The target is a cyclophilin TM1367-like domain-containing protein from a Gammaproteobacteria bacterium, and the sequence shown may be just one domain of it. The site is built largely from strands, with adjoining loops and a little helix, and mixes aromatic and acidic side chains.

Target sequence: MKTLILKIGPISLVAELLDTPTAKEILKHVPFTSSVNTWGDEVYFDTPINVSKETNAKDIVEAGELAFWVEGSCIAIGFGPTPISQGNEIRLAAKTNIWGQSLTDVKLLSKAKDGDPVSVEIYDDSVHSD

The binder is an antibody Fv, with this starting sequence: VH: EVQLVESGGGLVQPGGSLRLSCAASGFTISSYSMHWVRQAPGKGLEWVGALKTAGRTFYNSNLKSRFTISRDTSKNTVYLQMNSLRAEDTAVYYCARQHGSDGYMAFDYWGQGTLVTVSS VL: DIQMTQSPSSLSASVGDRVTITCRASESIVIFLSWYQQKPGKAPKLLIYNANTLQSGVPSRFSGSGSGTDFTLTISSLQPEDFATYYCKQAYSNLSTFGQGTKVEIK

Backbone model:
Amino acid sequence: MKTLILKIGPISLVAELLDTPTAKEILKHVPFTSSVNTWGDEVYFDTPINVSKETNAKDIVEAGELAFWVEGSCIAIGFGPTPISQGNEIRLAAKTNIWGQSLTDVKLLSKAKDGDPVSVEIYDDSVHSD
Amino acid sequence: EVQLVESGGGLVQPGGSLRLSCAASGFTISSYSMHWVRQAPGKGLEWVGALKTAGRTFYNSNLKSRFTISRDTSKNTVYLQMNSLRAEDTAVYYCARQHGSDGYMAFDYWGQGTLVTVSS
Amino acid sequence: DIQMTQSPSSLSASVGDRVTITCRASESIVIFLSWYQQKPGKAPKLLIYNANTLQSGVPSRFSGSGSGTDFTLTISSLQPEDFATYYCKQAYSNLSTFGQGTKVEIK
């Protein structure tokens, strides 16, 4: 099972990859860096990834789902309502490919700010106090 | 204060090359996606291309074989390399910063432009 | 590529008039449309983003509306300084496209 660490400003998310074309393409480009953008309770950031929209792409996501916005080539992570949400739904701007699941509480992303650095790397939790 | 200053425009012959510069101040260019937009005399705005924060470039499909966008983060500067220039490339060339927080790909700051004239 | 079509291409109006400019996208861009004002010899200036959000420092007589494919810029009471060309731009994809522009002339 491949896992990534997404360092998003002061927050680190451990991400489990799903078996999808988008996840495979993301894995090919890791490691990479980017910069935080926010939109309501959503963090998104630019990526070097080029993929096609998948047939099961969706715009309303569950907390912890990791999304990919094909038209903007961005990873997107909703953790609460966005400016176009109705009620408590997490509604992203477009139908997105779901490529992973965060094992870390995504509500911590409320602490990330525009311009914060992002890095996406292979997660290796075997490297500890040695 | 955010500022963008283009330079490097001038008169060039058809088939020639020119490199435009866009010097940024008041922000770090690697934290924002940067765009080039041109405007031929008496015509509308035409998007030329972009360099996104993750390093990927995108181009107007009619221009992509002749134009290249790059940056030098140590100089806080974005470049537009233009090759095989034609008369129809005569335009004012603007650089623009993509809005970072509330507007997907809106251009919040623009330079004043630099004129490129392609004429024999 | 997403095509943006503005209407009208030009108009003449008097100070105090309500002016409406429309922009149509060839496919849905949700709310991700921006409006720019350009005066002769000057760089464009962002007026509105996300269809209806005023950029800081823009007078409240400017407003935007619409979603999906059909968008409108309105100037509620035209002022002499509003003589300019107005452009819409889709802000949905990495391959940005502008409308052809609408020139607003004072009678």
């Amino acid at each position: 099972m491949k896992t990534l660490i997404l360092k998003i400003g002061p927050i680190s998310l451990v991400a489990e990859l799903l078996d999808t074309p988008t996840a495979k393409e993301i894995l090919k480009h890791v490691p990479f860096t980017s910069s935080v953008n926010t939109w309501g309770d959503e963090v998104y950031f630019d990526t070097p990834i080029n993929v096609s929209k998948e047939t099961n792409a969706k715009d309303i996501v569950e907390a912890g789902e990791l999304a990919f916005w094909v038209e903007g080539s961005c990873i997107a992570i909703g953790f609460g309502p966005t400016p176009i949400s109705q009620g408590n739904e997490i509604r992203l701007a477009a139908k997105t490919n779901i490529w992973g699941q965060s094992l870390t509480d995504v509500k911590l992303l409320s602490k990330a700010k525009d311009g914060d650095p992002v890095s996406v790397e292979i997660y290796d939790d075997s490297v500890h106090s040695d | 204060e955010v500022q963008l200053v283009e330079s490097g425009g001038g008169l060039v012959q058809p088939g020639g090359s020119l490199r435009l510069s866009c010097a940024a101040s008041g922000f770090t260019i690697s934290s924002y996606s940067m765009h080039w937009v041109r405007q031929a005399p008496g015509k509308g705005l035409e998007w030329v291309g972009a360099l996104k924060t993750a390093g990927r470039t995108f181009y107007n499909s009619n221009l992509k074989s002749r134009f290249t966008i790059s940056r030098d983060t140590s100089k806080n500067t974005v470049y537009l390399q233009m090759n095989s220039l034609r008369a129809e490339d005569t335009a004012v060339y603007y650089c623009a910063r993509q809005h970072g927080s509330d507007g997907y790909m809106a251009f919040d700051y623009w330079g004043q432009g630099t004129l490129v004239t392609v004429s024999s | 590529d997403i095509q943006m079509t503005q209407s009208p291409s030009s108009l003449s109006a008097s100070v105090g008039d309500r002016v409406t400019i429309t922009c149509r996208a060839s496919e849905s861009i949700v709310i991700f449309l921006s409006w720019y004002q350009q005066k002769p010899g000057k760089a464009p200036k962002l007026l509105i983003y996300n269809a209806n959000t005023l950029q800081s420092g823009v007078p409240s007589r400017f407003s935007g509306s619409g979603s999906g494919t059909d968008f409108t810029l309105t100037i509620s009471s035209l002022q002499p300084e509003d003589f300019a060309t107005y452009y819409c731009k889709q802000a949905y994809s990495n391959l940005s496209t502008f409308g052809q522009g609408t020139k607003v002339e004072i009678k």

Binder residues are marked VH or VL and numbered sequentially along each chain, rather than by an antibody scheme. Unmarked residues belong to the target. All structures and binding changes here are a computational model's predictions, not observations.

At the start, VH CDR-H2 lies along Asp46, Thr47 and Pro48, while VH Tyr104 rests against Trp39, Tyr44 and Trp69. VL CDR-L1 also meets Trp39, and VL CDR-L3 reaches Glu71, Gly72 and Ser73. Each mutant is made from the parent sequence, meaning the best design so far, and compared with it.

With the first mutant, VH Ala54Gly/Tyr104Ile, binding is expected to decrease sharply relative to the parent sequence. VH Ala54 originally sits against Asp46 and Thr47, hydrogen bonding to Asp46 through its backbone, and VH Tyr104 covers the aromatic patch. The mutant cannot be placed reliably, so its contacts are unknown. Loosening CDR-H2 with glycine or removing the ring could each be responsible.

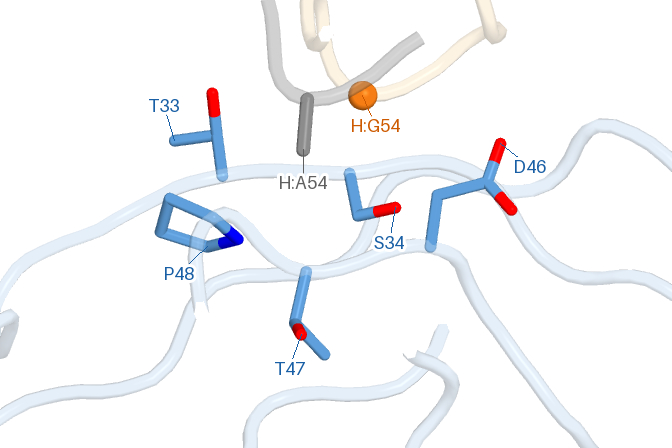
VH Ala54Gly near Asp46, Thr47 and Pro48, with the old side chain gray, the new one orange and target residues blue. Here and below, any dashes link polar atoms that lie close in one sampled model; a bond that most other predictions lack is treated as absent in the text.

Next to the parent sequence, VH Gly100His/VL Asn94Gly is predicted to bind about equally well. Where glycine only grazes the target, VH His100 lies against Asp114 and Gly115 and hydrogen bonds to the Gly115 backbone. VL Gly94 keeps the backbone bond to Glu71 but gives up the asparagine's hold on Gly72 and Ser73. The changes may offset each other, and neither is kept.

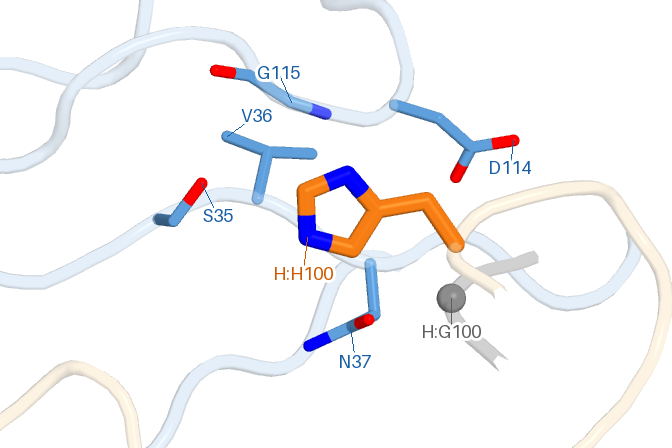
VH Gly100His near Asn37, Asp114 and Gly115.

The modelled binding outcome for VH Phe58His is roughly a wash against the parent sequence. The phenylalanine merely brushes Ser73, and histidine finds no lasting partner, so little seems to be at stake in this pose. The phenylalanine stays.

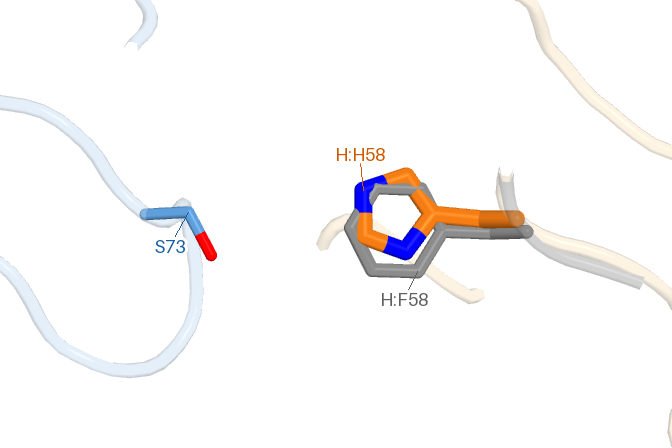
VH Phe58His near Ser73.

Following VH Arg56Tyr, predicted affinity increases greatly over the parent sequence. Arginine reaches toward Pro48 and Asn50 and bonds to the Ile49 backbone. Tyrosine instead lies across Asp46, Thr47 and Pro48 and hydrogen bonds to the Thr33 backbone. Nearby, VH Ala54 moves from Asp46 and Thr47 to Ser34, and VH Phe58 settles against Ser73. A rigid ring with a polar tip probably suits this surface because it covers a broad area while also satisfying an exposed backbone group. As this replacement is made alone, the gain belongs to it, and the mutant becomes the parent sequence.

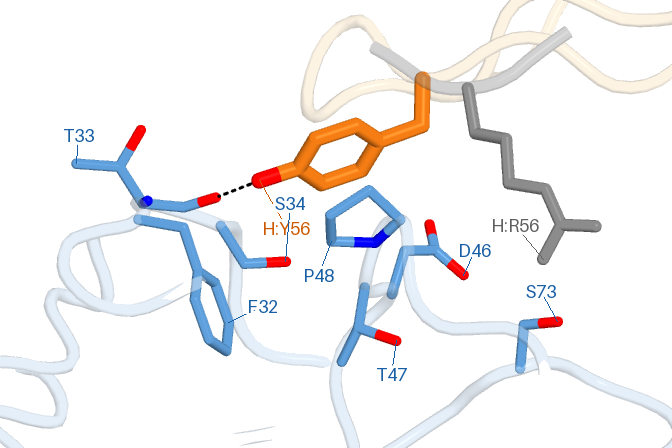
VH Arg56Tyr near Thr33, Asp46, Thr47 and Pro48.

Once VH Asp102Asn/VL Asn94Gly is introduced, binding is expected to fall far below that of the parent sequence. Neither residue at VH 102 holds a stable target contact. VL Gly94 now only skims Glu71 and Gly72, without even the backbone bond it retained earlier, and VH Lys52 gains a salt bridge to Asp46. Losing the CDR-L3 anchor is a plausible cause, but the same glycine was tolerated in another context, so the VH replacement may matter too.

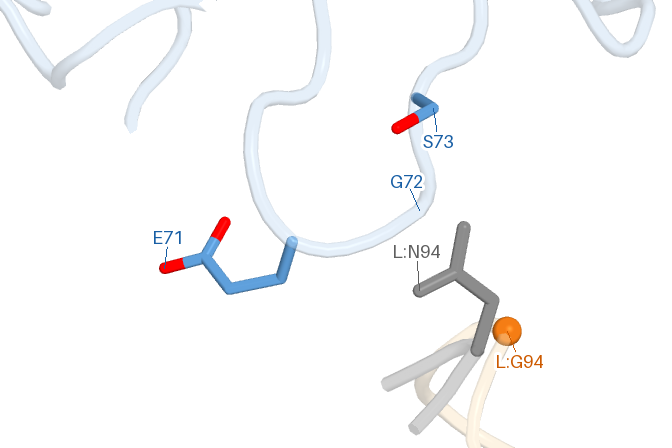
VL Asn94Gly near Glu71, Gly72 and Ser73.

Compared with the parent sequence, VH Thr53Gln/Ala54Met binds much worse in the model. VH Gln53 turns a glancing contact into a hydrogen bond with Ser35, and VH Met54 touches Thr33 as well as Ser34. These added contacts do not explain the loss, though longer side chains might strain the CDR-H2 turn.

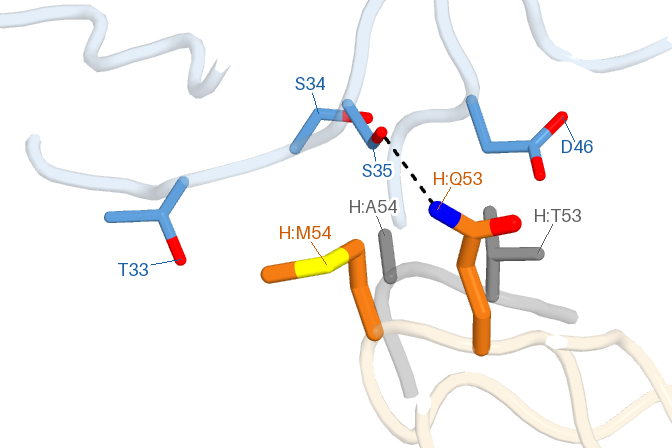
VH Thr53Gln/Ala54Met near Thr33, Ser34, Ser35 and Asp46.

For VH Tyr56Ile/VL Glu27Lys, the predicted outcome against the parent sequence is a large loss. Isoleucine retains only Pro48 of the tyrosine's partners, and the VH Ala54 and VH Phe58 contacts disappear, although new hydrogen bonds form to Ser34 and Asp46. VL Lys27 removes a negative charge near Glu71 but finds no stable partner. The missing ring and hydroxyl look the likelier cause.

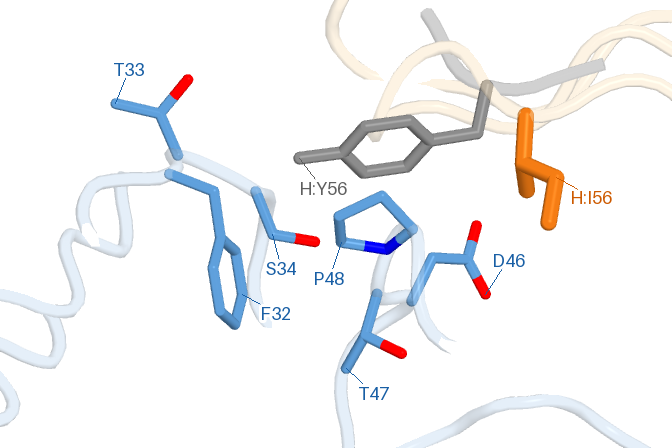
VH Tyr56Ile near Thr33, Asp46, Thr47 and Pro48.

With VH Tyr56Trp/VL Ser93Lys, computed affinity decreases relative to the parent sequence. Tryptophan still covers Asp46, Thr47 and Pro48 and adds Phe32, but lacks the bond to Thr33. VL Ser93 bonds to the Glu71 backbone, whereas the lysine also extends to Asn50, Val51 and Val70, and the whole pose shifts. The milder loss than with isoleucine suggests that a ring preserves part of the benefit, though the partner replacements differ.

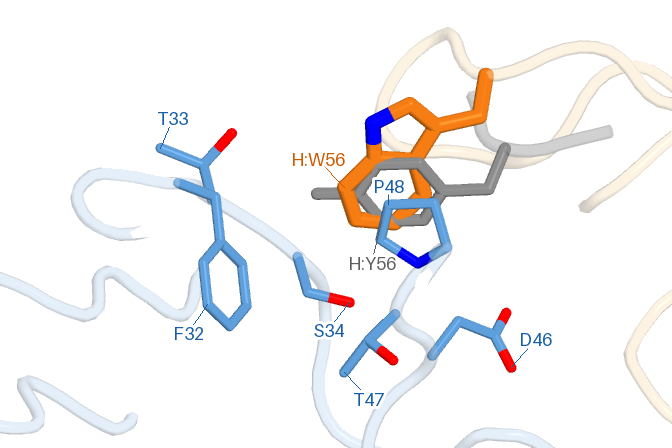
VH Tyr56Trp near Phe32, Thr33, Asp46 and Pro48.

Once VH Ala54Tyr/Tyr104Ser is made, binding is expected to drop steeply from that of the parent sequence. The alanine against Ser34 becomes a bulky ring, and the ring against Trp39 and Trp69 becomes a small polar group. No dependable pose emerges. Crowding at one position and lost packing at the other are both plausible, and again they cannot be separated.

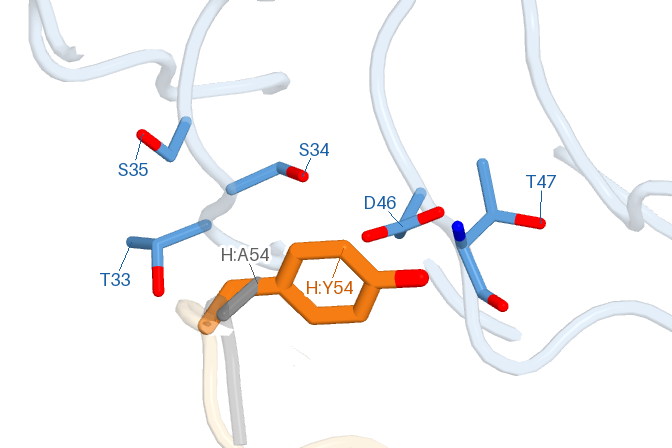
VH Ala54Tyr, laid onto the parent sequence's pose, near Ser34, Ser35 and Asp46.

Beside the parent sequence, VH Tyr56Gln/His99Leu is predicted to bind far worse. Glutamine touches Pro48 and hydrogen bonds to Asn50, much like the original arginine, leaving Thr33, Asp46 and Thr47. A flexible polar chain appears to be a poor substitute for the ring. VH 99 has no persistent target contact either way, though an indirect effect remains possible.

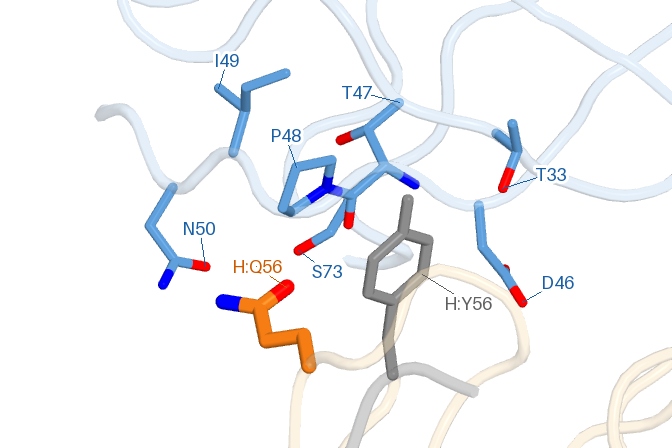
VH Tyr56Gln near Thr33, Pro48 and Asn50.

The computed binding outcome for VH Ser33Asp/VL Tyr92Phe, set against the parent sequence, is a gain. VL Phe92 keeps the tyrosine's contacts with Glu71 and Ala94 and adds Trp69, perhaps because a ring without a hydroxyl settles more readily into nonpolar surroundings. VH Ser33 has no regular partner, while the aspartate sits near Asp46, normally an unfavorable pairing. However, VH Lys52 now forms a salt bridge with Asp46, which may ease the repulsion. Neither replacement can be credited alone, and both enter the parent sequence.

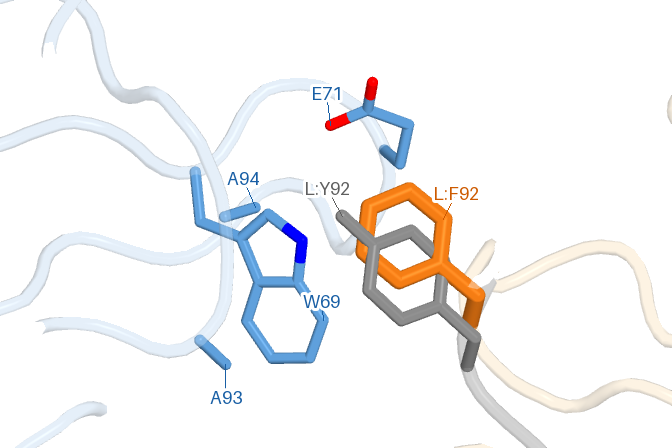
VL Tyr92Phe near Trp69, Glu71 and Ala94.

After VH Ser101Tyr, predicted affinity stays near that of the parent sequence. The ring leans on Asp114, which serine scarcely reaches, but covering a charged loop residue apparently offers little. Serine is retained.

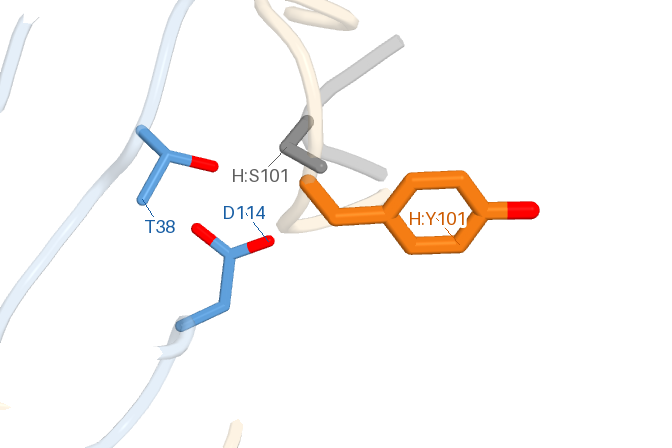
VH Ser101Tyr near Thr38 and Asp114.

With VH Tyr56Gly/Ser101Thr, binding is expected to decrease greatly relative to the parent sequence. Glycine loses all of the tyrosine's contacts, the pose shifts, and VH Ala54 returns to Asp46 and Thr47. VH Thr101 rests on Asp114, as the tolerated tyrosine did, so the emptied position 56 of VH is the more likely cause.

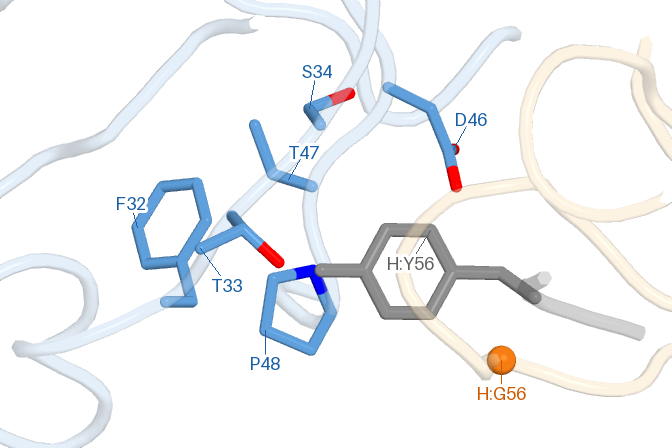
VH Tyr56Gly near Thr33, Asp46, Thr47 and Pro48.

Next to the parent sequence, VH Gly103Leu/VL Ile31Phe is predicted to bind better. Where glycine has no lasting contact, VH Leu103 nestles against Trp39 and Tyr44 and hydrogen bonds to Tyr44 through its backbone. VL Phe31 trades the isoleucine's faint contact with Ile84 for Trp39 and Ala93. In addition, VH Asp102 pairs its backbone with that of Thr38, and VL Phe32 reaches Trp69. Fuller nonpolar coverage of the aromatic patch probably explains the gain, although each replacement's share is unknown. Both are carried forward.

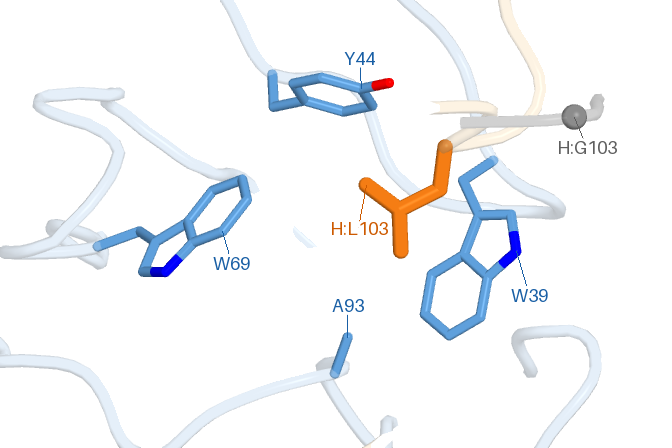
VH Gly103Leu, with the old binder laid onto the new pose, near Trp39, Tyr44 and Trp69.

This last mutant is the best design overall, with a confidently modelled interface and far better predicted binding than the start. It combines VH Ser33Asp/Arg56Tyr/Gly103Leu with VL Ile31Phe/Tyr92Phe.

Final sequence: VH: EVQLVESGGGLVQPGGSLRLSCAASGFTISSYDMHWVRQAPGKGLEWVGALKTAGYTFYNSNLKSRFTISRDTSKNTVYLQMNSLRAEDTAVYYCARQHGSDLYMAFDYWGQGTLVTVSS VL: DIQMTQSPSSLSASVGDRVTITCRASESIVFFLSWYQQKPGKAPKLLIYNANTLQSGVPSRFSGSGSGTDFTLTISSLQPEDFATYYCKQAFSNLSTFGQGTKVEIK

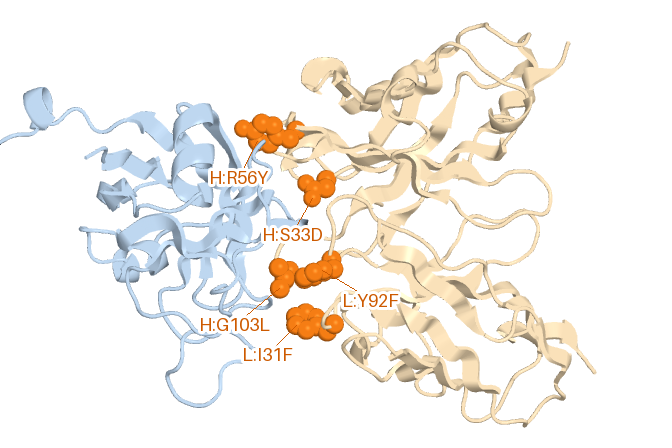
The whole final complex, with the target pale blue, the binder pale orange and side chains that differ from the start as orange spheres.

For this target, the predictions most clearly favor tyrosine at VH 56, with its ring across Asp46, Thr47 and Pro48 and a hydrogen bond to the Thr33 backbone. They also favor hydrophobic side chains around Trp39, Tyr44 and Trp69, supplied by VH Leu103 and VH Met105 together with phenylalanines at VL 31, 32 and 92. Polar anchors complete the interface, with VL Asn94 at Glu71 and Ser73 and the CDR-H3 backbone at Thr38 and Tyr44. Extra bulk toward Asp114 shows no clear predicted benefit, and the value of VH Asp33 is unresolved.

The predictions argue against giving up the tyrosine at VH 56, especially for a nonaromatic residue. More tentatively, since the evidence comes from paired replacements, they favor leaving VH Thr53 and VH Ala54 compact, retaining VH Asp102 and VL Asn94, and keeping VH Tyr104, even though it has no clear target contact in the final pose.